The target is a response regulator transcription factor from Pseudomonadota, possibly just one domain of it.

Target sequence: MTCLICVVDDDASFRSAITSLLHSIGYTVAAFGSAEEFLDSGRVADTACLISDVQMSGMNGFELQTRLRENGQQLPIIFVAASPGEKAREQAVRSGALAFLGKPFSEDKLMSLLDQVDRDLRSG

Starting nanobody, numbered sequentially along the chain: EVKLVESGGGLVQPGGSLRLSCAASGSTRLMYLMGWYRQTPGKQRDLVADIFIVDDTNYGDSVKGRFTISRDNTKNTVYLQMNSLKPEDTAVYYCYGFNLLSGWYWGQGTQVTVSS

The predicted pose of the binder on its target:
Amino acid sequence: MTCLICVVDDDASFRSAITSLLHSIGYTVAAFGSAEEFLDSGRVADTACLISDVQMSGMNGFELQTRLRENGQQLPIIFVAASPGEKAREQAVRSGALAFLGKPFSEDKLMSLLDQVDRDLRSG
Amino acid sequence: EVKLVESGGGLVQPGGSLRLSCAASGSTRLMYLMGWYRQTPGKQRDLVADIFIVDDTNYGDSVKGRFTISRDNTKNTVYLQMNSLKPEDTAVYYCYGFNLLSGWYWGQGTQVTVSS
């Protein structure tokens, strides 16, 4: 239980639901209500994968990714969005995101995706 | 060494169909994104289609409704079904992919020619 998944989303219900799901399948989880809170948390360096909402007040998910890259803290990112569009998806692709998921998304898809990320990070 | 190997190109009449395949070979893990772009001599590259590991897809405007991208994660392979082909679809079609550990890969290309 050493793989830390961080969640950044300003929707408290979503944070609670995804935290419960990920805990139930064996991940360590830290959830944050804003990109700024995550950046200030001291948890960035030990994050194995970030699940970030794109559409947030203040710093949005793409701005968060840019800030992490500027700080030399680039990490695997899965973007989620309540109102996904072609432009946001295209941005996610160009930035090298692992996936772009419209909310609500299948729990099975997220679980299998994270299992693959975990396998890749351990083998590499 | 990871390689992307395209197949399925060829000569076809207008209105016809082709199916392209692209396999990621070597000692690699799954590609988180796979897709196709195409190159016509003297023109800029066109996005054709791409697909994430969780089957989220995107298409270039000129191929929407005619082309379908799909993937088989057990074979680390992406497919492009091309229907209602037009002379304007004539190009070299290049596969590309993104792997978490190693970044971006590109294939060598396969020629598609649509001519009467």

All structures and effects described here are computed predictions, and none has been checked by experiment.

The first candidate is Phe52Gln, in the nanobody's CDR2. The phenylalanine lies against the target's Arg89, Val93, Leu98, Ala99 and Phe100. Predicted affinity decreases sharply, and the starting design remains the current lead. The variant has no reliable pose, but a polar amide is probably a poor substitute for a ring on this largely nonpolar patch.

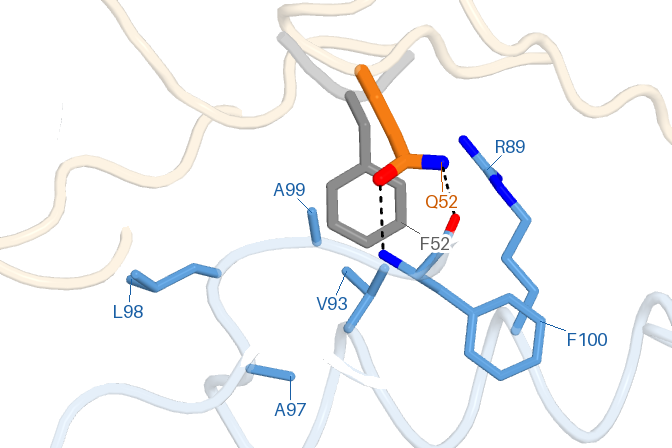
Phe52Gln near target Arg89, Val93, Leu98 and Phe100, with the old side chain gray, the new one orange and target residues blue. These views use one predicted model apiece and draw its polar contacts as dashes; the text counts only contacts that most of the models share.

Tyr32Trp changes a CDR1 residue that touches the target's Leu98, Leu113, Gln116, Val117 and Asp120, and hydrogen-bonds to Asp120 and the Val117 backbone. The mutation is predicted to destabilize the complex severely and is dropped. No convincing pose emerges. Tryptophan is bulkier and lacks the hydroxyl, so it likely cannot match tyrosine's combination of fit and hydrogen bonding.

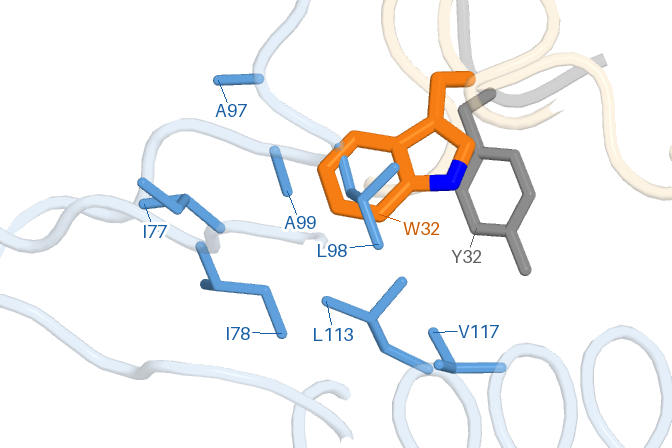
Tyr32Trp, overlaid on the earlier pose, near target Leu98, Leu113 and Val117.

Next door, Leu33Glu replaces a side chain that rests on Val93, in one of the target's helices. This is expected to hurt badly, so leucine stays. The model cannot place the variant with confidence, plausibly because a carboxylate would have to shed water against a valine that offers nothing in return.

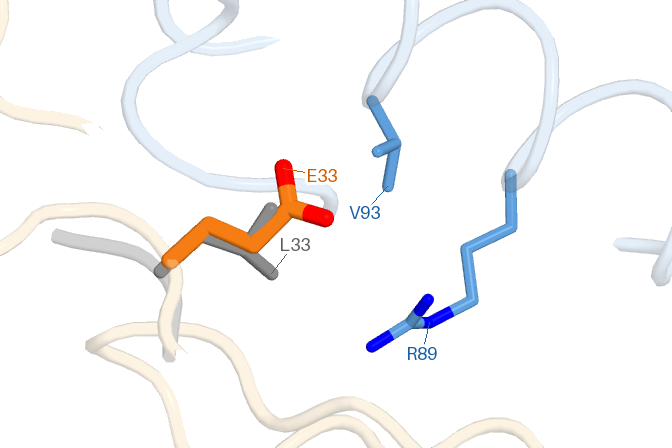
Leu33Glu, overlaid on the earlier pose, near target Arg89 and Val93.

Leu30Ser alters a CDR1 leucine that only grazes Gln116, on the target's C-terminal helix. Predicted affinity increases, and this becomes the current lead. Ser30 sits against Gln116 and hydrogen-bonds to it and to Asp120, which it also engages through its backbone, although the nanobody's Arg29 loses its bond to target Ser123. A small hydroxyl seems to suit this polar stretch better than an underused hydrocarbon.

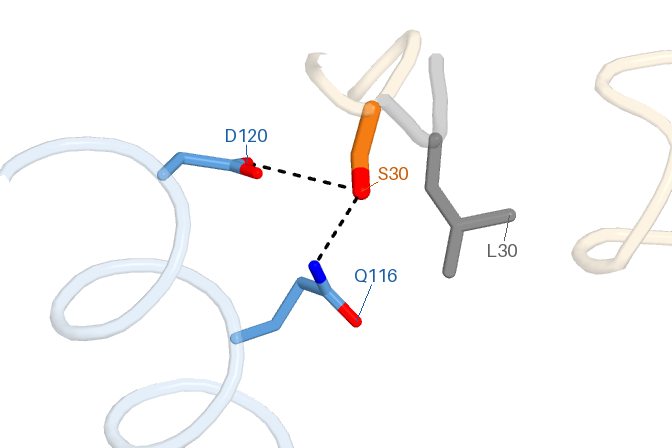
Leu30Ser beside target Gln116 and Asp120.

In CDR2, Asn58Ser shortens a residue that leans on the target's Arg89. Predicted affinity is essentially unchanged, and the mutation is not kept. Serine retains that contact and hydrogen-bonds to target Glu86. Elsewhere, the nanobody's Asp61 no longer sits close to the like charge of Glu86, but Ser30 loses a bond to Asp120, so gains and losses may cancel.

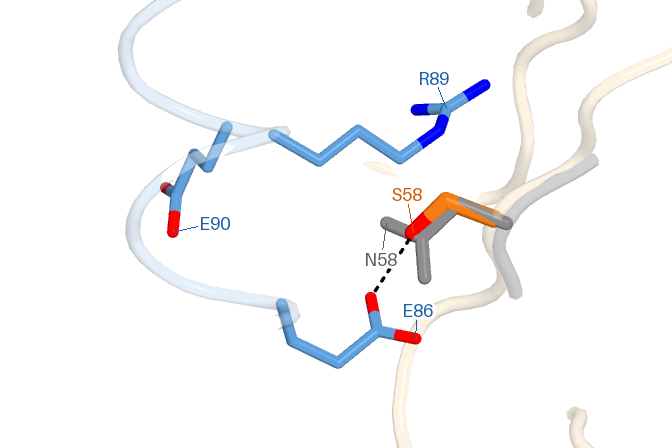
Asn58Ser with target Glu86, Arg89 and Glu90.

Thr28Gly removes a CDR1 side chain that brushes the target's Asp120 and Ser123. It is expected neither to help nor to hurt, and the current lead stands. Glycine still skims Asp120, while the neighboring Arg29 loses its packing and hydrogen bond there, suggesting that neither nanobody side chain contributes much.

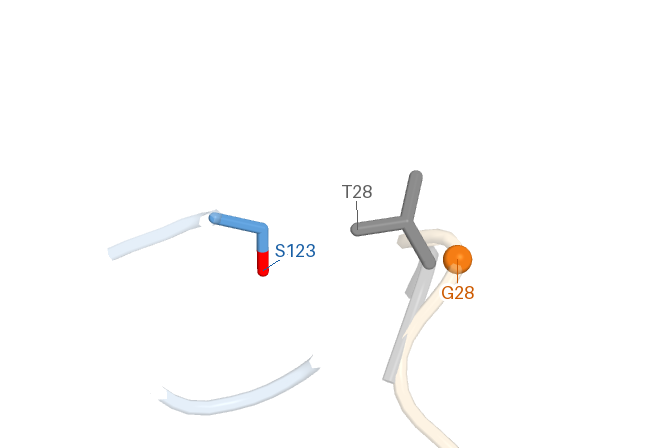
Thr28Gly near target Ser123.

Thr28Lys puts a long, positive side chain in place of the same lightly engaged threonine. The predicted stability of the complex hardly moves, and threonine is retained. Lysine finds no lasting partner despite the nearby target Asp120, and Ser30 loses a hydrogen bond to that aspartate. The added charge probably stays in solvent.

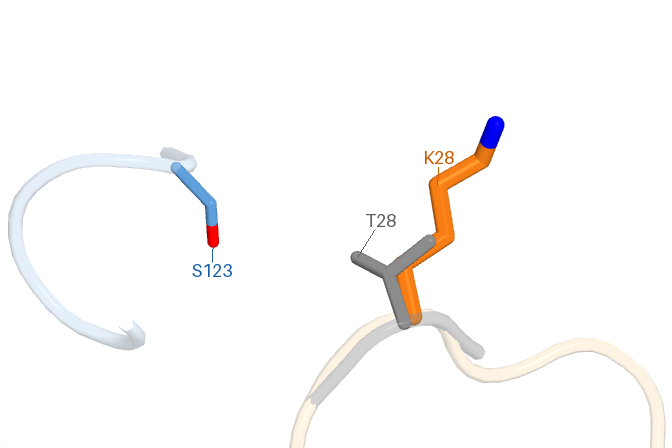
Thr28Lys near target Ser123.

The next candidate combines Phe52Ala, Ile53Val and Phe98Leu. Phe52 covers the target patch around Val93 and Phe100, Ile53 has only glancing contact with target Leu98, Leu113 and Gln116, and Phe98, in CDR3, lies on target Gly96. Predicted affinity decreases steeply, and all three are discarded. There is no trustworthy pose to inspect. Losing the ring at 52 is the natural suspect given Phe52Gln, but the effects cannot be separated.

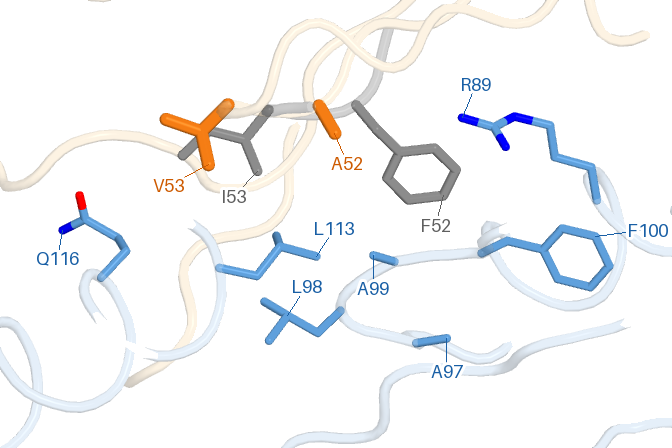
Phe52Ala and Ile53Val with target Arg89, Leu98, Phe100, Leu113 and Gln116.

Asp50Glu, Ile51Leu and Asp56Ile come together in CDR2. Both aspartates form salt bridges with the target's Arg89, Asp56 adds a backbone hydrogen bond to it, and Ile51 is only just in contact with it. The set is predicted to destabilize the complex greatly and is not adopted. The binding mode becomes uncertain. Removing one carboxylate and lengthening the other could dismantle the charge pairing around Arg89, though no single mutation can be blamed.

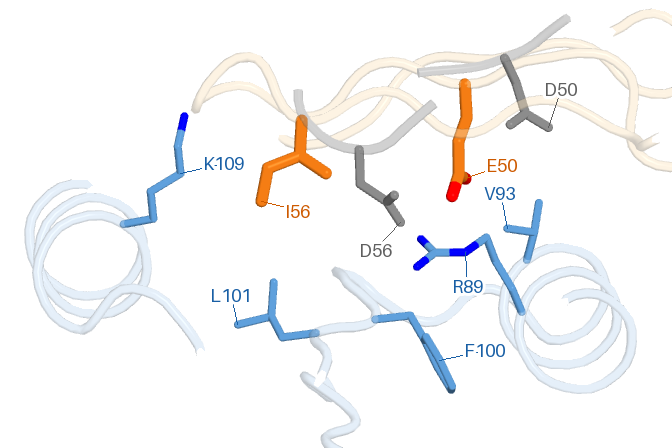
Asp56Ile and Asp50Glu with target Arg89, Val93 and Lys109.

Thr28His returns to the threonine at the fringe of target Asp120 and Ser123. Predicted affinity holds level, leaving the current lead in place. Histidine makes only a faint contact with Asp120. With glycine, lysine and histidine all tolerated, this position appears to lie outside the working interface.

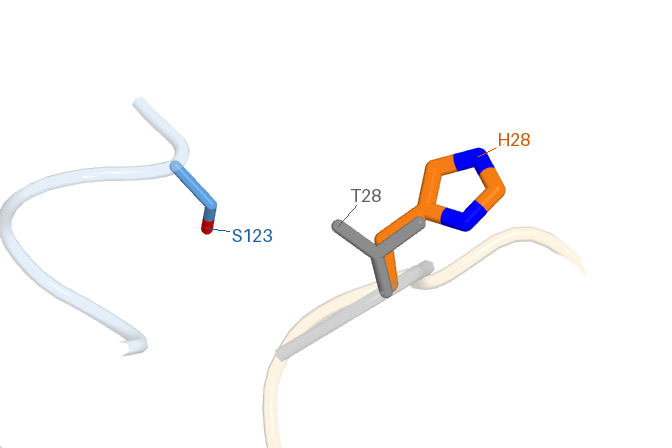
Thr28His near target Ser123.

Asp50Gln, Thr57Glu and Asn58His all surround the target's Arg89, with which Asp50 forms a salt bridge, Thr57 makes marginal contact and Asn58 packs. Together they are expected to hurt, and none is carried forward. Gln50 hydrogen-bonds to Arg89 and touches it and Val93, Glu57 remains peripheral, and His58 lies against target Glu86 and Arg89. Trading a salt bridge for a neutral hydrogen bond may be the cost, although this candidate does not isolate it.

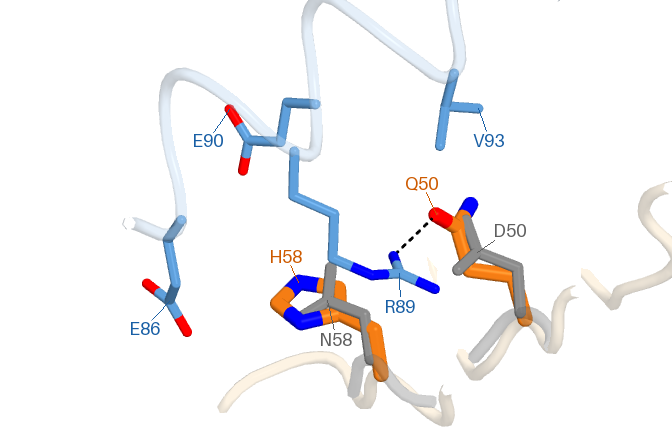
Asn58His and Asp50Gln with target Glu86, Arg89, Glu90 and Val93.

Thr57Tyr, on its own, enlarges the residue that just reaches target Arg89. There is no appreciable change in predicted affinity, so it is set aside. Tyrosine engages Arg89 no more than threonine or glutamate does, presumably because this side chain is poorly placed to reach the target.

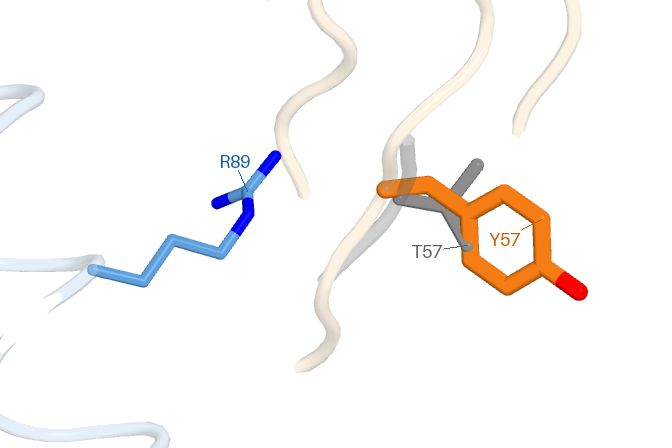
Thr57Tyr near target Arg89.

Ser30Arg replaces the serine that hydrogen-bonds to the target's Gln116 and Asp120. Predicted affinity decreases, and serine is kept. Arginine packs against both residues and forms a salt bridge with Asp120, but it also approaches the positive target Arg119, while the nanobody's Arg29 loses its hold on Asp120. Repulsion and the loss of serine's hydrogen bonds likely outweigh the new ion pair.

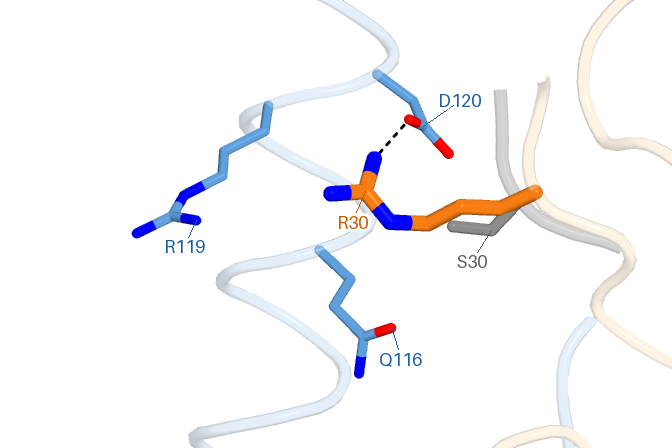
Ser30Arg with target Gln116, Arg119 and Asp120.

Phe52Leu keeps a hydrophobic residue where the ring meets target Arg89, Val93 and Leu98 through Phe100. The complex is predicted to be strongly destabilized, and the current lead is unchanged. As with glutamine and the alanine combination, no dependable pose is found. Hydrophobicity alone is apparently insufficient, and the patch seems to need the breadth of a flat ring.

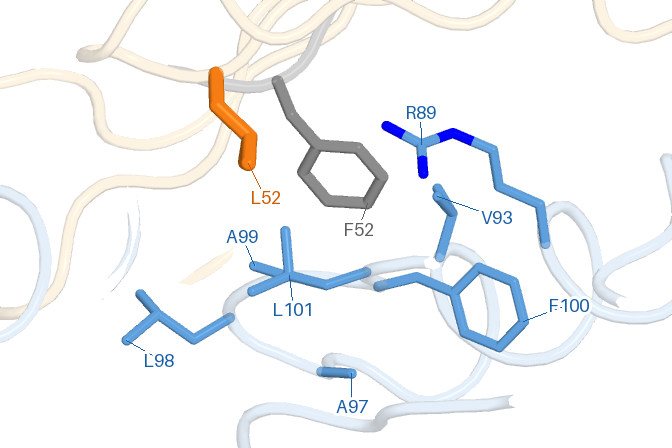
Phe52Leu with target Arg89, Val93, Leu98 and Phe100.

Tyr32Arg exchanges the tyrosine lying between the target's Leu98 and its C-terminal helix, where it now hydrogen-bonds to Asp120 and the backbones of Gln116 and Val117. This is expected to hurt greatly and is rejected. The model settles on no clear pose. Arginine could in principle pair with Asp120, but it would bring charge among the target's leucines and valine. Taken with tryptophan, this suggests that the site needs tyrosine's particular shape and hydroxyl.

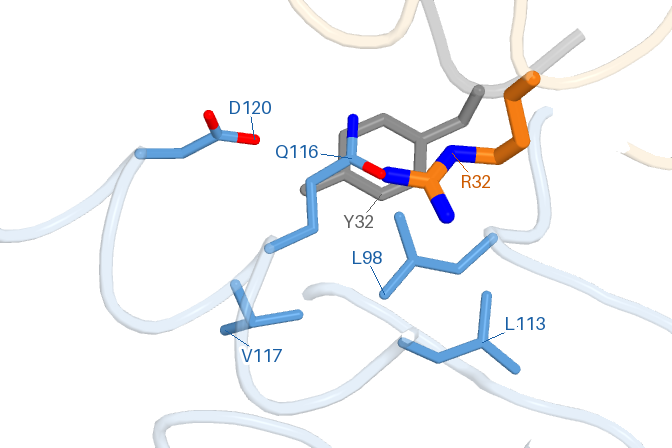
Tyr32Arg with target Leu98, Leu113, Gln116, Val117 and Asp120.

Arg29Lys, Ser30Met and Leu100Val span CDR1 and CDR3. Arg29 touches target Asp120 and bonds to its backbone, Ser30 bonds to Gln116 and Asp120, and Leu100 nestles against target Pro76, Leu98 and Leu121. Predicted affinity decreases by a large margin, and the set is dropped. Lys29 has no persistent contact, Met30 merely rests on Gln116, and Val100 no longer reaches Leu121. The nanobody's Val54 also leaves target Lys109. Lost hydrogen bonds and thinner packing probably both contribute.

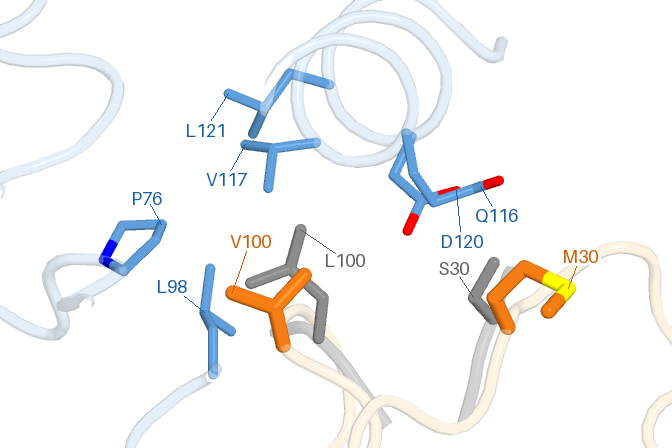
Leu100Val and Ser30Met with target Pro76, Leu98, Gln116, Asp120 and Leu121.

Another candidate joins Arg29Ala, Leu33Val and Asp50Pro, whose original residues contact the target's Asp120, Val93 and Arg89, respectively. It is predicted to destabilize the complex and goes no further. Ala29 disengages, Val33 and Pro50 both touch Val93, and Pro50 has a backbone hydrogen bond to Arg89 but no salt bridge. The nanobody's Asp56 switches from Arg89 to target Lys109, Asp55 takes over at Arg89, and Leu47 meets target Glu90, while Ser30 loses its backbone bond to Asp120. The rearranged network seems not to replace the original, though the cause is not isolated.

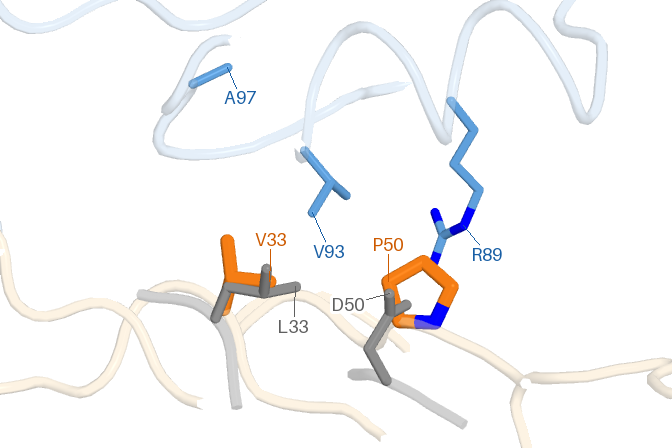
Asp50Pro and Leu33Val with target Arg89, Val93 and Ala97.

Phe98Tyr adds a hydroxyl to the CDR3 ring that lies over Gly96, in a target loop. The mutation is expected to help, and it joins Leu30Ser in the current lead. Tyr98 touches target Val93, Gly96 and Ala97 and hydrogen-bonds to the Ala97 backbone. The nanobody's Leu100 now also reaches Asp120, and its Leu101 meets target Leu75 and Pro76, although Ser30 gives up a bond to Asp120. The hydroxyl plausibly uses the loop's available backbone and helps seat CDR3.

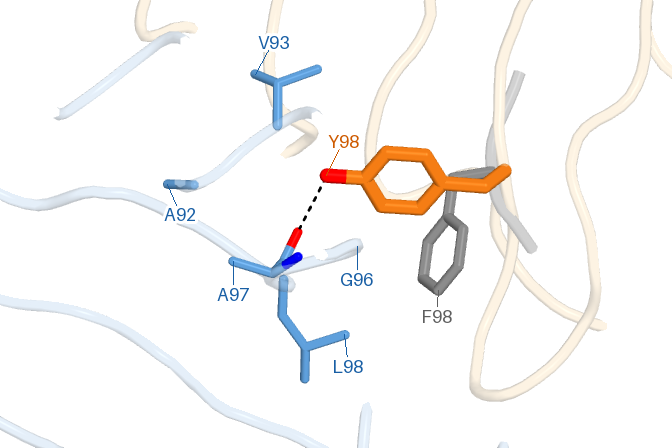
Phe98Tyr with target Val93, Gly96, Ala97 and Leu98.

Arg29Leu, Leu100Ile and Leu101Tyr are then made together. Arg29 rests on target Asp120, Leu100 on Pro76, Leu98, Asp120 and Leu121, and Leu101 on Leu75 and Pro76. Predicted affinity increases, and all three are carried forward. Leu29 still touches Asp120, Ile100 adds target Val117 to the leucine's contacts, and Tyr101 moves onto Leu121. Ser30 regains its bond to Asp120, Asp50 picks up Val93 and Phe52 picks up Ala97. Against that, Tyr98 loses its Ala97 hydrogen bond, and both it and the nanobody's Trp104 leave Val93. Fuller coverage of the target's nonpolar Val117 and Leu121 may explain the gain, but the credit belongs to the set.

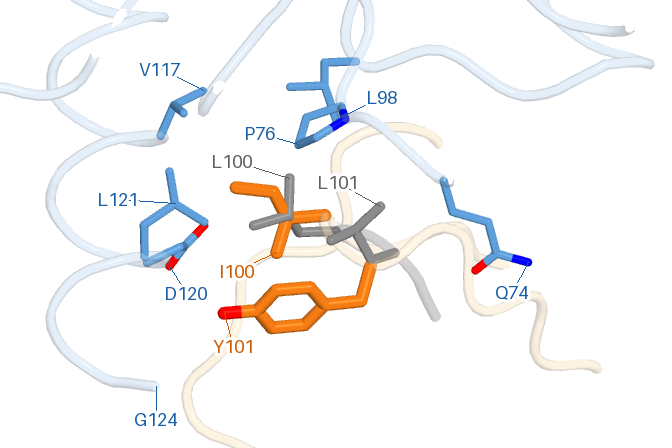
Leu100Ile and Leu101Tyr with target Pro76, Leu98, Val117, Asp120 and Leu121.

That design is the best overall. It carries Arg29Leu, Leu30Ser, Phe98Tyr, Leu100Ile and Leu101Tyr, with a confidently modelled interface and a predicted affinity far above that of the starting nanobody.

Final sequence: EVKLVESGGGLVQPGGSLRLSCAASGSTLSMYLMGWYRQTPGKQRDLVADIFIVDDTNYGDSVKGRFTISRDNTKNTVYLQMNSLKPEDTAVYYCYGYNIYSGWYWGQGTQVTVSS

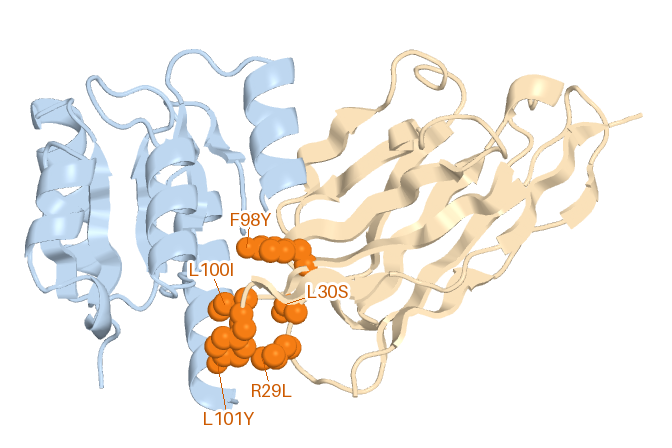
The final complex, with the target pale blue, the nanobody pale orange and the side chains that differ from the start as orange spheres.

Against this target, the predictions favor a nanobody built on two aromatic anchors: Phe52 on the patch from target Val93 to Phe100, and Tyr32 between target Leu98 and the C-terminal helix. Neither tolerates the substitutes tried, even conservative ones. Around them, the models favor a nonpolar residue at 33 against target Val93, aspartates at 50 and 56 paired with target Arg89, and a small hydrogen-bonding serine at 30 facing target Gln116 and Asp120. In CDR3 they prefer tyrosine at 98 over the target's Gly96 loop and, as part of a set with Leu29, Ile100 and Tyr101 covering target Val117 and Leu121. Nanobody positions 28, 57 and 58 offer little with the residues tried singly. The changes to avoid, by these predictions, are placing charge against the nonpolar surface, bringing a positive side chain near target Arg119, and probably disturbing the acidic pair at Arg89 or shortening the side chain at nanobody position 100.